# Editing a minibinder against a LexA DNA-binding domain protein

The starting design, an 84-residue helical minibinder, sat on its target mainly through helices 1 and 4. The target was a LexA repressor DNA-binding domain-containing protein from Bacteroidota. Every structure and binding verdict here comes from calculation, not experiment.

Target: MRLASGNRRFRQSHVSLYSAILMYHDRASCQNPFRVSRRELMKHSAIRSYATYHKCMGELIANGLIEYEPSYHPNLASRVTLLNNNGEL

Starting design: LFELFNTFESNMRRFYGPKDPREVDQVLSLARSILERAERAGSFRDLVRELRRLLRRARRSPRKARRMLRRVRRMARFLERNAQ

Predicted complex (target, then binder):
Amino acid sequence: MRLASGNRRFRQSHVSLYSAILMYHDRASCQNPFRVSRRELMKHSAIRSYATYHKCMGELIANGLIEYEPSYHPNLASRVTLLNNNGEL
Amino acid sequence: LFELFNTFESNMRRFYGPKDPREVDQVLSLARSILERAERAGSFRDLVRELRRLLRRARRSPRKARRMLRRVRRMARFLERNAQ
Repeated sequence: MRLASGNRRFRQSHVSLYSAILMYHDRASCQNPFRVSRRELMKHSAIRSYATYHKCMGELIANGLIEYEPSYHPNLASRVTLLNNNGEL
Repeated sequence: LFELFNTFESNMRRFYGPKDPREVDQVLSLARSILERAERAGSFRDLVRELRRLLRRARRSPRKARRMLRRVRRMARFLERNAQ
């Protein structure tokens, strides 16, 4: 399947994953860092492959959008920091 | 570009829709209208700017709507930073 925009790295999976991160941040009362499991993020982003998940997360990290401290177990909470130059949104 | 924003809209409706259907509908309607103007102008920077203005005006609004608008603005910023 050919991705939109041709030259950009971000795809539907990145949008879905970042959306899920934003939604779980809201559920955590906008705390930074906040906890969410790998399984929850994969489920709500519809990413079925851990390899794809890890790649997308890595690309979000590399672009300065999040910090991420993964858990050893997919059901255990990972720690995510939502990054932005503006602390007030 | 609309397709990427459509994905985000679906996610917001799925997440907020059960409890706050009117609020999410209003927020996304406003975001869509701003997106359409920004697309015509060819500039995501205008999208982000207009959403910031809307968020500042919305400080009198219910907390739910403000949180949703913050999510929209973050997604718009995400698309702006990494868009074509």

Both helices lay along the target helix running from Gln12 to Arg27. Binder Phe8, Met12, Phe15 and Tyr16 gathered around target Met23, while binder Arg67 and Arg71 formed salt bridges with target Asp26. Binder Phe78 rested in a largely hydrophobic patch including target Phe10, Val15 and Tyr18. Each candidate was made from the best design so far, the incumbent, and compared with it.

## 1. R70Q + R71G

Predicted affinity was essentially unchanged, so the incumbent stayed. Binder Arg70 had only grazed target Glu88. Glycine at 71 gave up the salt bridge to target Asp26 and most of the packing on Leu22, suggesting that Arg71 was dispensable.

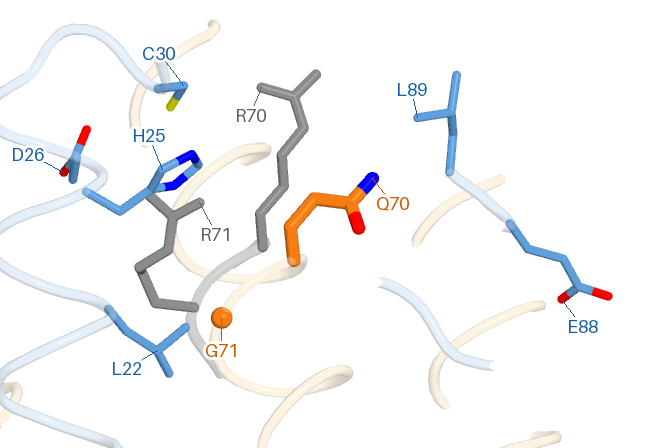
R70Q + R71G near target Leu22, Asp26 and Glu88, with old side chains gray, new ones orange and target residues blue. These views use one predicted model apiece and draw its polar contacts as dashes; the description keeps to bonds found in a majority of the models.

## 2. M12F + R74L

The modelled interface improved, and both edits were kept. Binder Phe12 took over methionine's packing on target Met23. Leu74 retained arginine's contact with target Leu22 but not Leu82 or Asn84. Binder Met75 also reached Leu22, while binder Thr7 lost its hydrogen bond to target Gln12. Either edit may have supplied a better nonpolar fit.

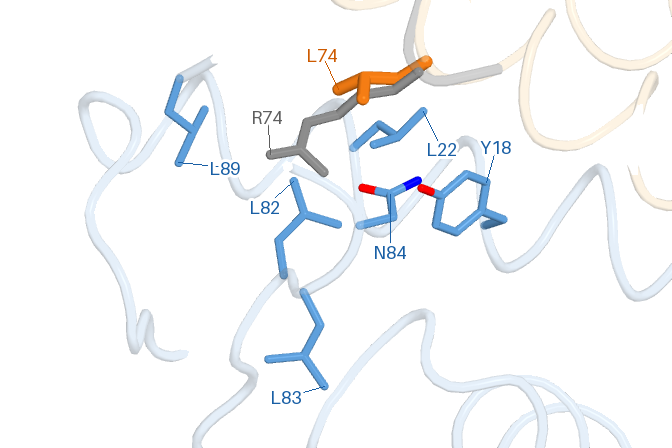
R74L beside target Tyr18, Leu22, Leu82 and Asn84.

## 3. F15V + E80R

This candidate was a far poorer predicted binder, with no reliable placement on the target. Binder Phe15 had covered target Met23, Tyr24 and Arg27, whereas Glu80 had no lasting contact. Losing the ring or reversing the charge could have been responsible.

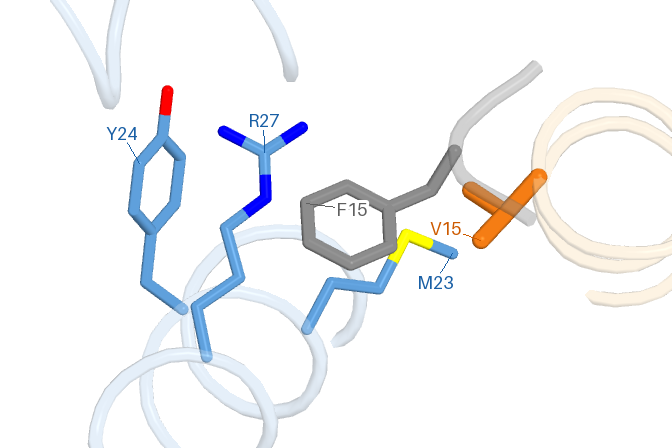
F15V with target Met23, Tyr24 and Arg27.

## 4. R77Q + F78H

The calculation strongly disfavored this pair and found no convincing pose. Binder Arg77 had merely brushed the target, but Phe78 had packed against target Phe10, Val15, Tyr18 and Leu65, among others. A smaller, polar histidine plausibly suited that oily patch poorly.

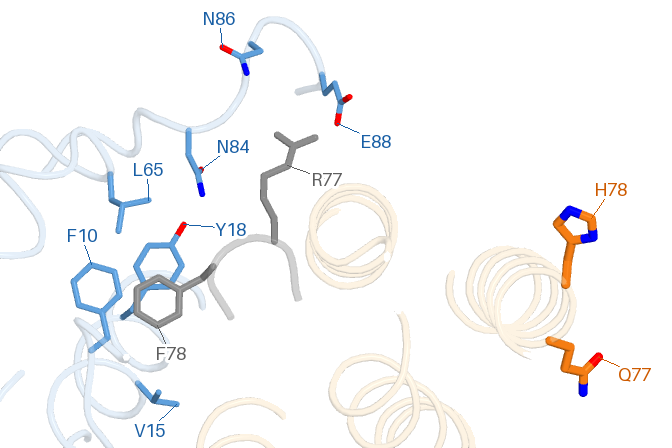
R77Q + F78H laid onto the earlier pose, near target Phe10, Val15, Tyr18 and Leu65.

## 5. F12L + R14F

Predicted affinity decreased sharply, and the docking became uncertain. Leucine replaced the binder ring lying on target Met23, and phenylalanine replaced a charged side chain at the fringe of target Lys43 and His44. Their effects could not be separated.

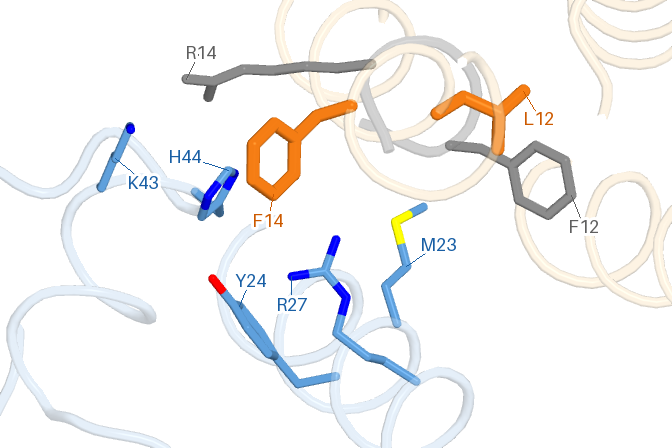
F12L + R14F with target Met23, Lys43 and His44.

## 6. L4H + R71I + A83F

The calculation favored this trio, which became the incumbent. Binder Phe83 reached target Phe10 and Val15, where alanine had made no steady contact. Ile71 packed on target Leu22 and Asp26 without arginine's salt bridge, and His4 kept leucine's contact with target Val15. Binder Asn11 and Arg14 gained hydrogen bonds to target Ser19 and the His44 backbone, respectively. Added hydrophobic burial is a plausible explanation, though no edit was isolated.

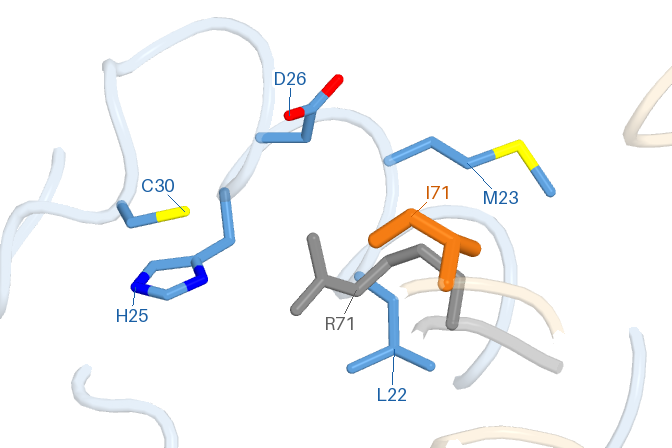
R71I beside target Leu22, Met23 and Asp26.

## 7. T7S + F15M

This design was predicted to bind more weakly. Binder Thr7 had packed on target Val15 and was again hydrogen-bonded to Gln12 in the incumbent, while Phe15 had spanned target Met23, Tyr24, Arg27 and His44. Neither replacement held a contact. The pose shifted and binder Phe8 and Phe12 left Met23, suggesting that helix 1 had lost its grip.

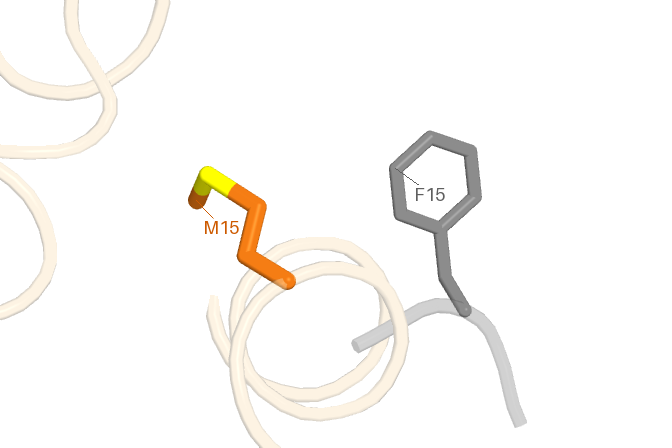
F15M, with the old binder laid onto the new pose and no target residue close enough to draw.

## 8. Y16K + I71L

The modelled interface deteriorated severely, leaving no trustworthy pose. Binder Tyr16 had packed on target Met23 and hydrogen-bonded to Asp26. Lysine could in principle pair with that aspartate, but lacks the ring. Leucine also reshaped the binder's contact with target Leu22, so the cause remained ambiguous.

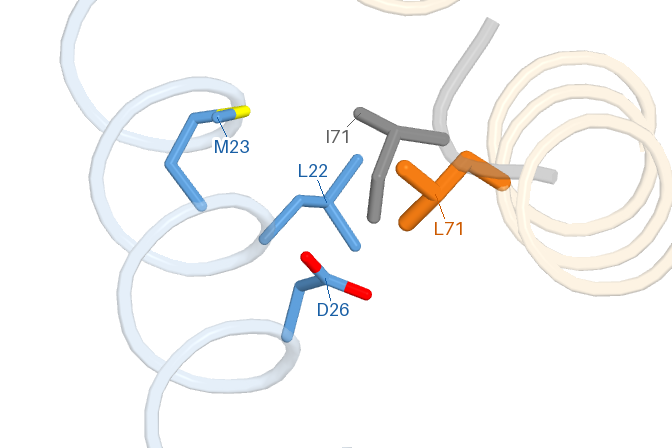
I71L with target Leu22, Met23 and Asp26.

## 9. E3L + F8L + F15H

The result was a much poorer predicted binder. Binder Glu3 had only skimmed target Gln12, but Phe8 and Phe15 had both packed on target Met23. In the shifted pose, none of the new residues engaged steadily, and binder Asn11 lost its hydrogen bonds to target Ser16 and Ser19. Replacing both phenylalanines probably undermined the cluster around Met23.

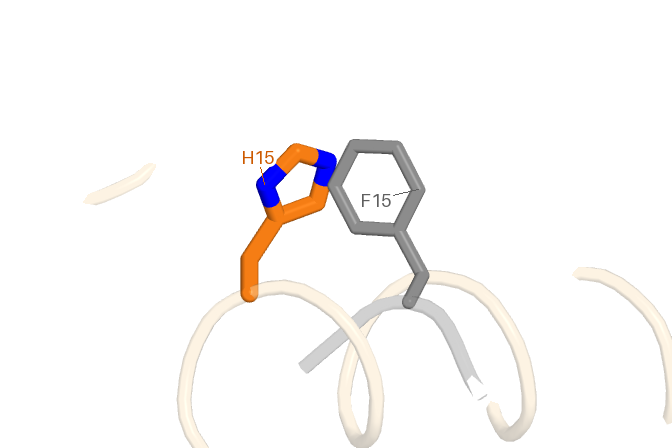
F15H, with the old binder laid onto the new pose and no target residue within drawing range.

## 10. Y16K + M75Y

Predicted affinity fell steeply, and no dependable pose emerged. Binder Met75 had fitted against target Tyr18, Ser19 and Leu22, where a rigid tyrosine may have been too bulky. However, Y16K had now appeared in both this pair and candidate 8, and might explain either drop.

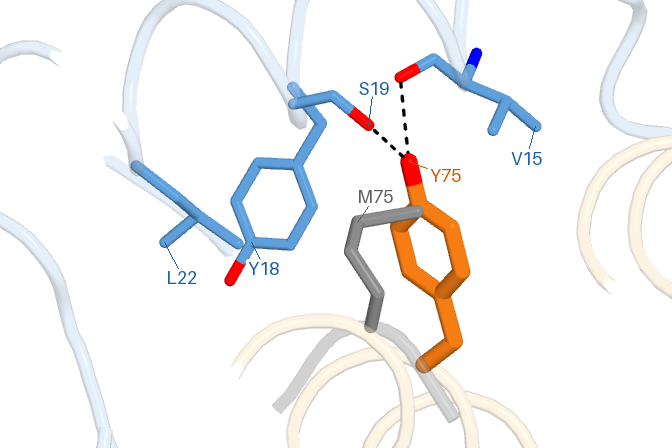
M75Y against target Val15, Tyr18, Ser19 and Leu22.

## 11. F12Y + M75S

These edits were heavily disfavored by the calculation, which could not place the binder with confidence. Tyrosine added a hydroxyl to the binder ring on target Met23, and serine removed most of the side chain covering target Tyr18 and Leu22. Either could have spoiled nonpolar packing.

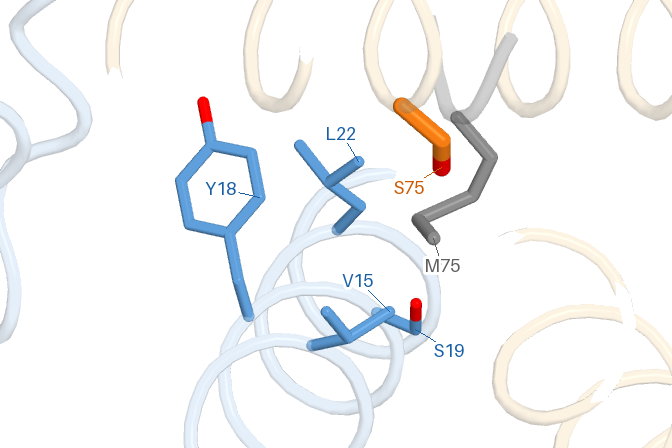
M75S facing target Val15, Tyr18, Ser19 and Leu22.

## 12. N11T + F15V

The candidate was predicted to bind about as tightly as the incumbent, which stayed. Binder Thr11 exchanged asparagine's hydrogen bonds for packing on target Ser19 and Ala20. Valine at binder position 15 still touched target Met23 and His44, but not Tyr24 or Arg27. That ring was therefore replaceable here, perhaps because threonine compensated.

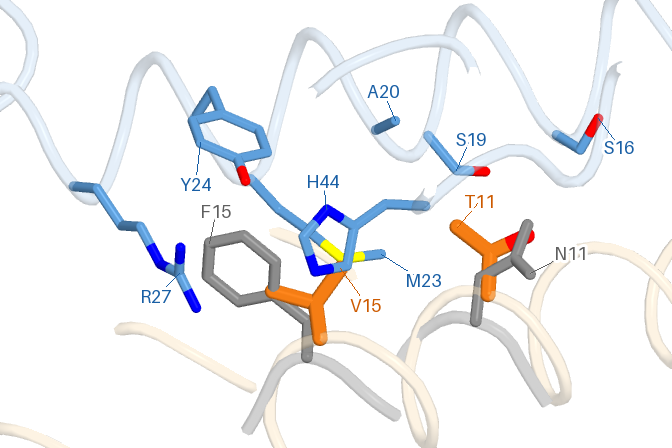
N11T + F15V with target Ser19, Ala20, Met23 and His44.

## 13. F15D + I71V

Predicted affinity decreased greatly, with no credible docking. Aspartate put a charge where binder Phe15 had covered target Met23 and Tyr24, and valine shortened the binder side chain on target Leu22. Since even glycine had been tolerated at 71 earlier, the aspartate was the likelier cause.

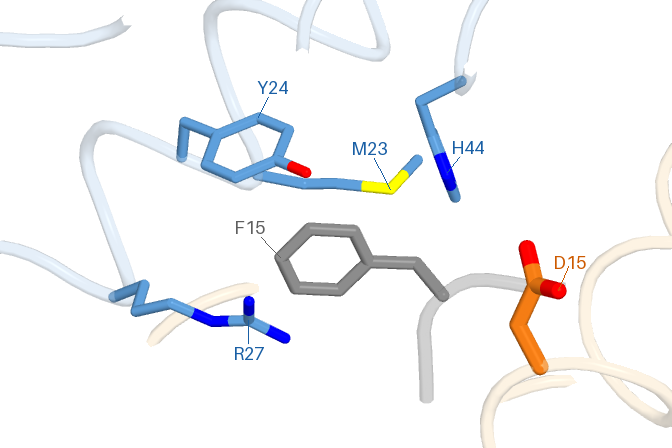
F15D laid onto the earlier pose, near target Met23, Tyr24, Arg27 and His44.

## 14. F2S + N11V

This pair gave a better predicted binder and was carried forward. Binder position 2 had no steady contact before or after. Binder Val11 replaced asparagine's hydrogen bonds with packing on target Ser16, Ser19, Ala20 and Met23, suggesting that this shallow surface suited a compact nonpolar group. Binder Glu3 also gained a hydrogen bond to target Gln12, and Ile71 reached target Met23.

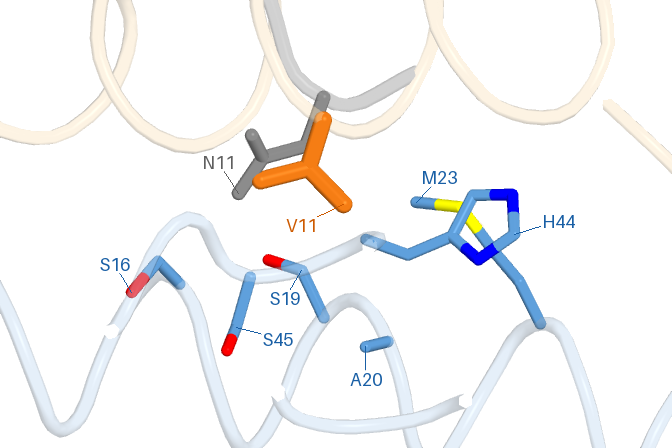
N11V against target Ser16, Ser19, Ala20 and Met23.

## 15. F8Y + F83M

The modelled interface deteriorated markedly. Binder Tyr8 kept target Met23 and added Ser19, while Met83 kept target Phe10 and Val15 and added Arg11. Binder Glu3 lost its hold on target Gln12, but the contacts did little to explain so large a drop.

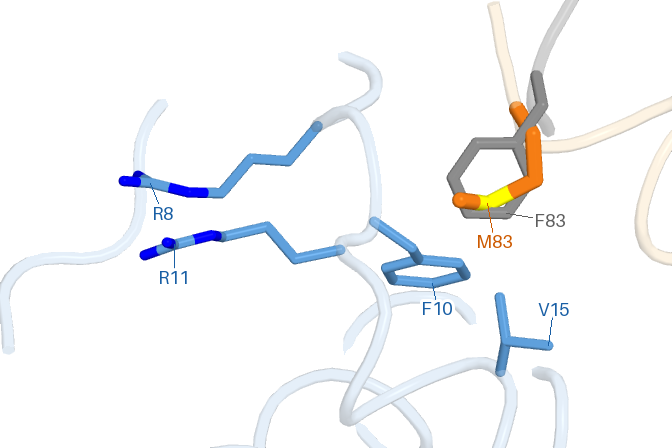
F83M with target Phe10, Arg11 and Val15.

## 16. F8V + F83Y

This variant was predicted to bind far more weakly. Binder Val8 no longer reached target Met23. Tyr83 packed on target Phe10 and hydrogen-bonded to its backbone but lost Val15, and binder Glu3 again released target Gln12. The new bond apparently could not offset the lost packing.

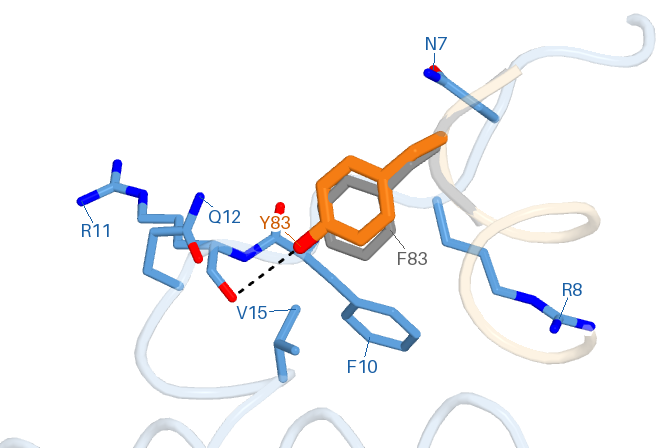
F83Y near target Phe10, Arg11 and Val15.

## 17. Y16R + R73H

The calculation strongly disfavored the pair, and its placement was unreliable. Binder Arg73 had packed only on Leu89, at the target's C-terminus. As with lysine, a positive charge at binder position 16 brought no evident benefit near target Asp26, hinting that tyrosine's ring on Met23 mattered.

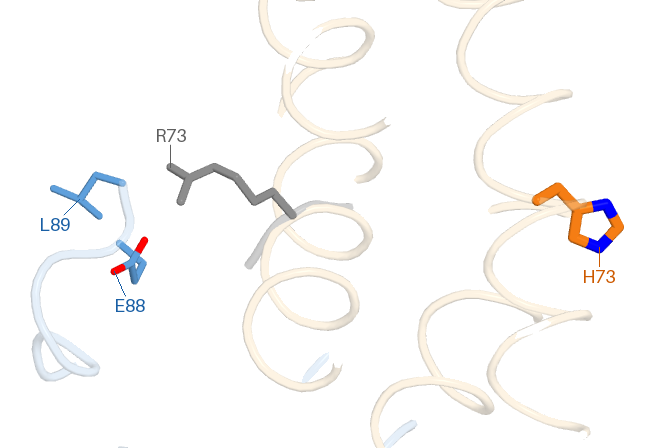
R73H laid onto the earlier pose, beside target Glu88 and Leu89.

## 18. F15V + E23P

Predicted affinity decreased. The binder's new valine packed on target Met23 and His44 and made a backbone hydrogen bond with Arg27, but missed Tyr24. Binder His4 lost a hydrogen bond to target Gln12. Binder position 23 stayed off the interface, although proline there may have strained helix 2.

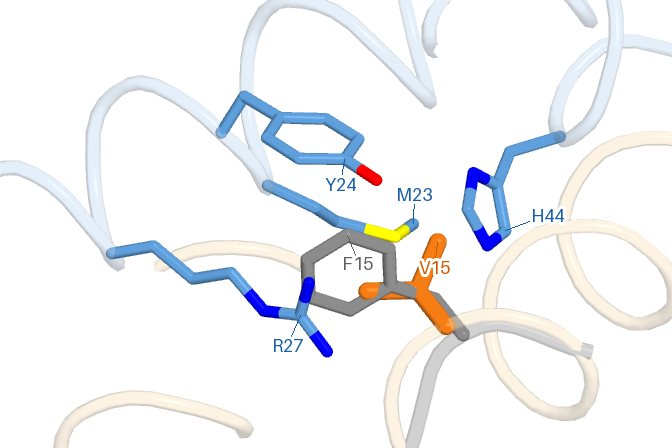
F15V among target Met23, Tyr24, Arg27 and His44.

## 19. L1M + R22E

The design was predicted to bind more tightly and became the incumbent. Neither binder position touched the target steadily before or after, so contacts did not account for the gain. An effect on the binder's fold or net charge was possible.

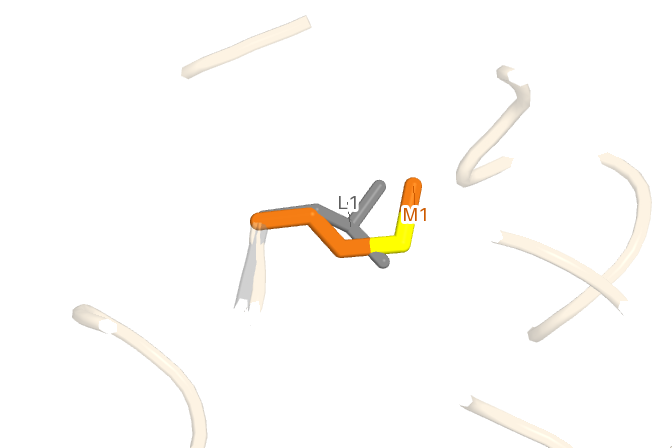
L1M, with no target residue near enough to show.

## What the predictions favored

The best design came from candidate 19 and carried L1M + F2S + L4H + N11V + M12F + R22E + R71I + R74L + A83F. It was a far better predicted binder than the start, with a confidently modelled interface.

Final design: MSEHFNTFESVFRRFYGPKDPEEVDQVLSLARSILERAERAGSFRDLVRELRRLLRRARRSPRKARRMLRIVRLMARFLERNFQ

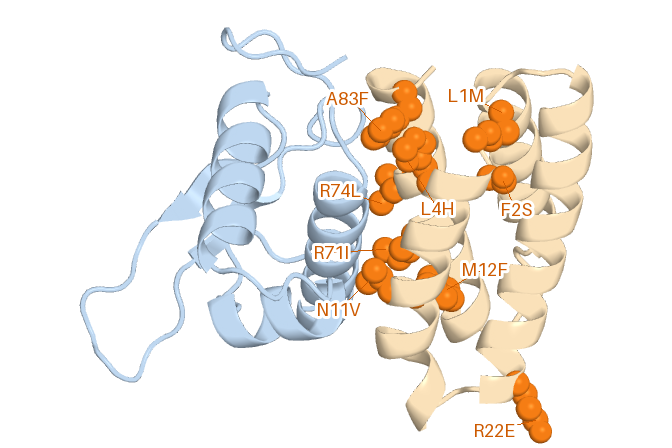
The final complex, with the target pale blue, the binder pale orange and side chains differing from the start as orange spheres.

The predictions favored nonpolar cover along the target helix. Around target Met23, that meant aromatic binder residues at 8, 12, 15 and 16, with compact Val11 alongside. Target Leu22 was met by the aliphatic binder residues Ile71, Leu74 and Met75, and the target Phe10 and Val15 patch by binder Phe78 and Phe83. Polar contacts framed this core: binder His4 and Thr7 with target Gln12, binder Arg14 with the target His44 backbone, and binder Tyr16 and Arg67 with target Asp26.

Because edits always came in combination, the cautions are inferences. The calculations argued against charges at binder positions 15 and 16, histidine at 78, and replacing Phe8, Met75 or Phe83. Even an added hydroxyl on Phe8, Phe12 or Phe83 appeared only in much poorer predicted binders. Good packing seemed worth more than keeping the salt bridge at 71 or the hydrogen bonds at 11.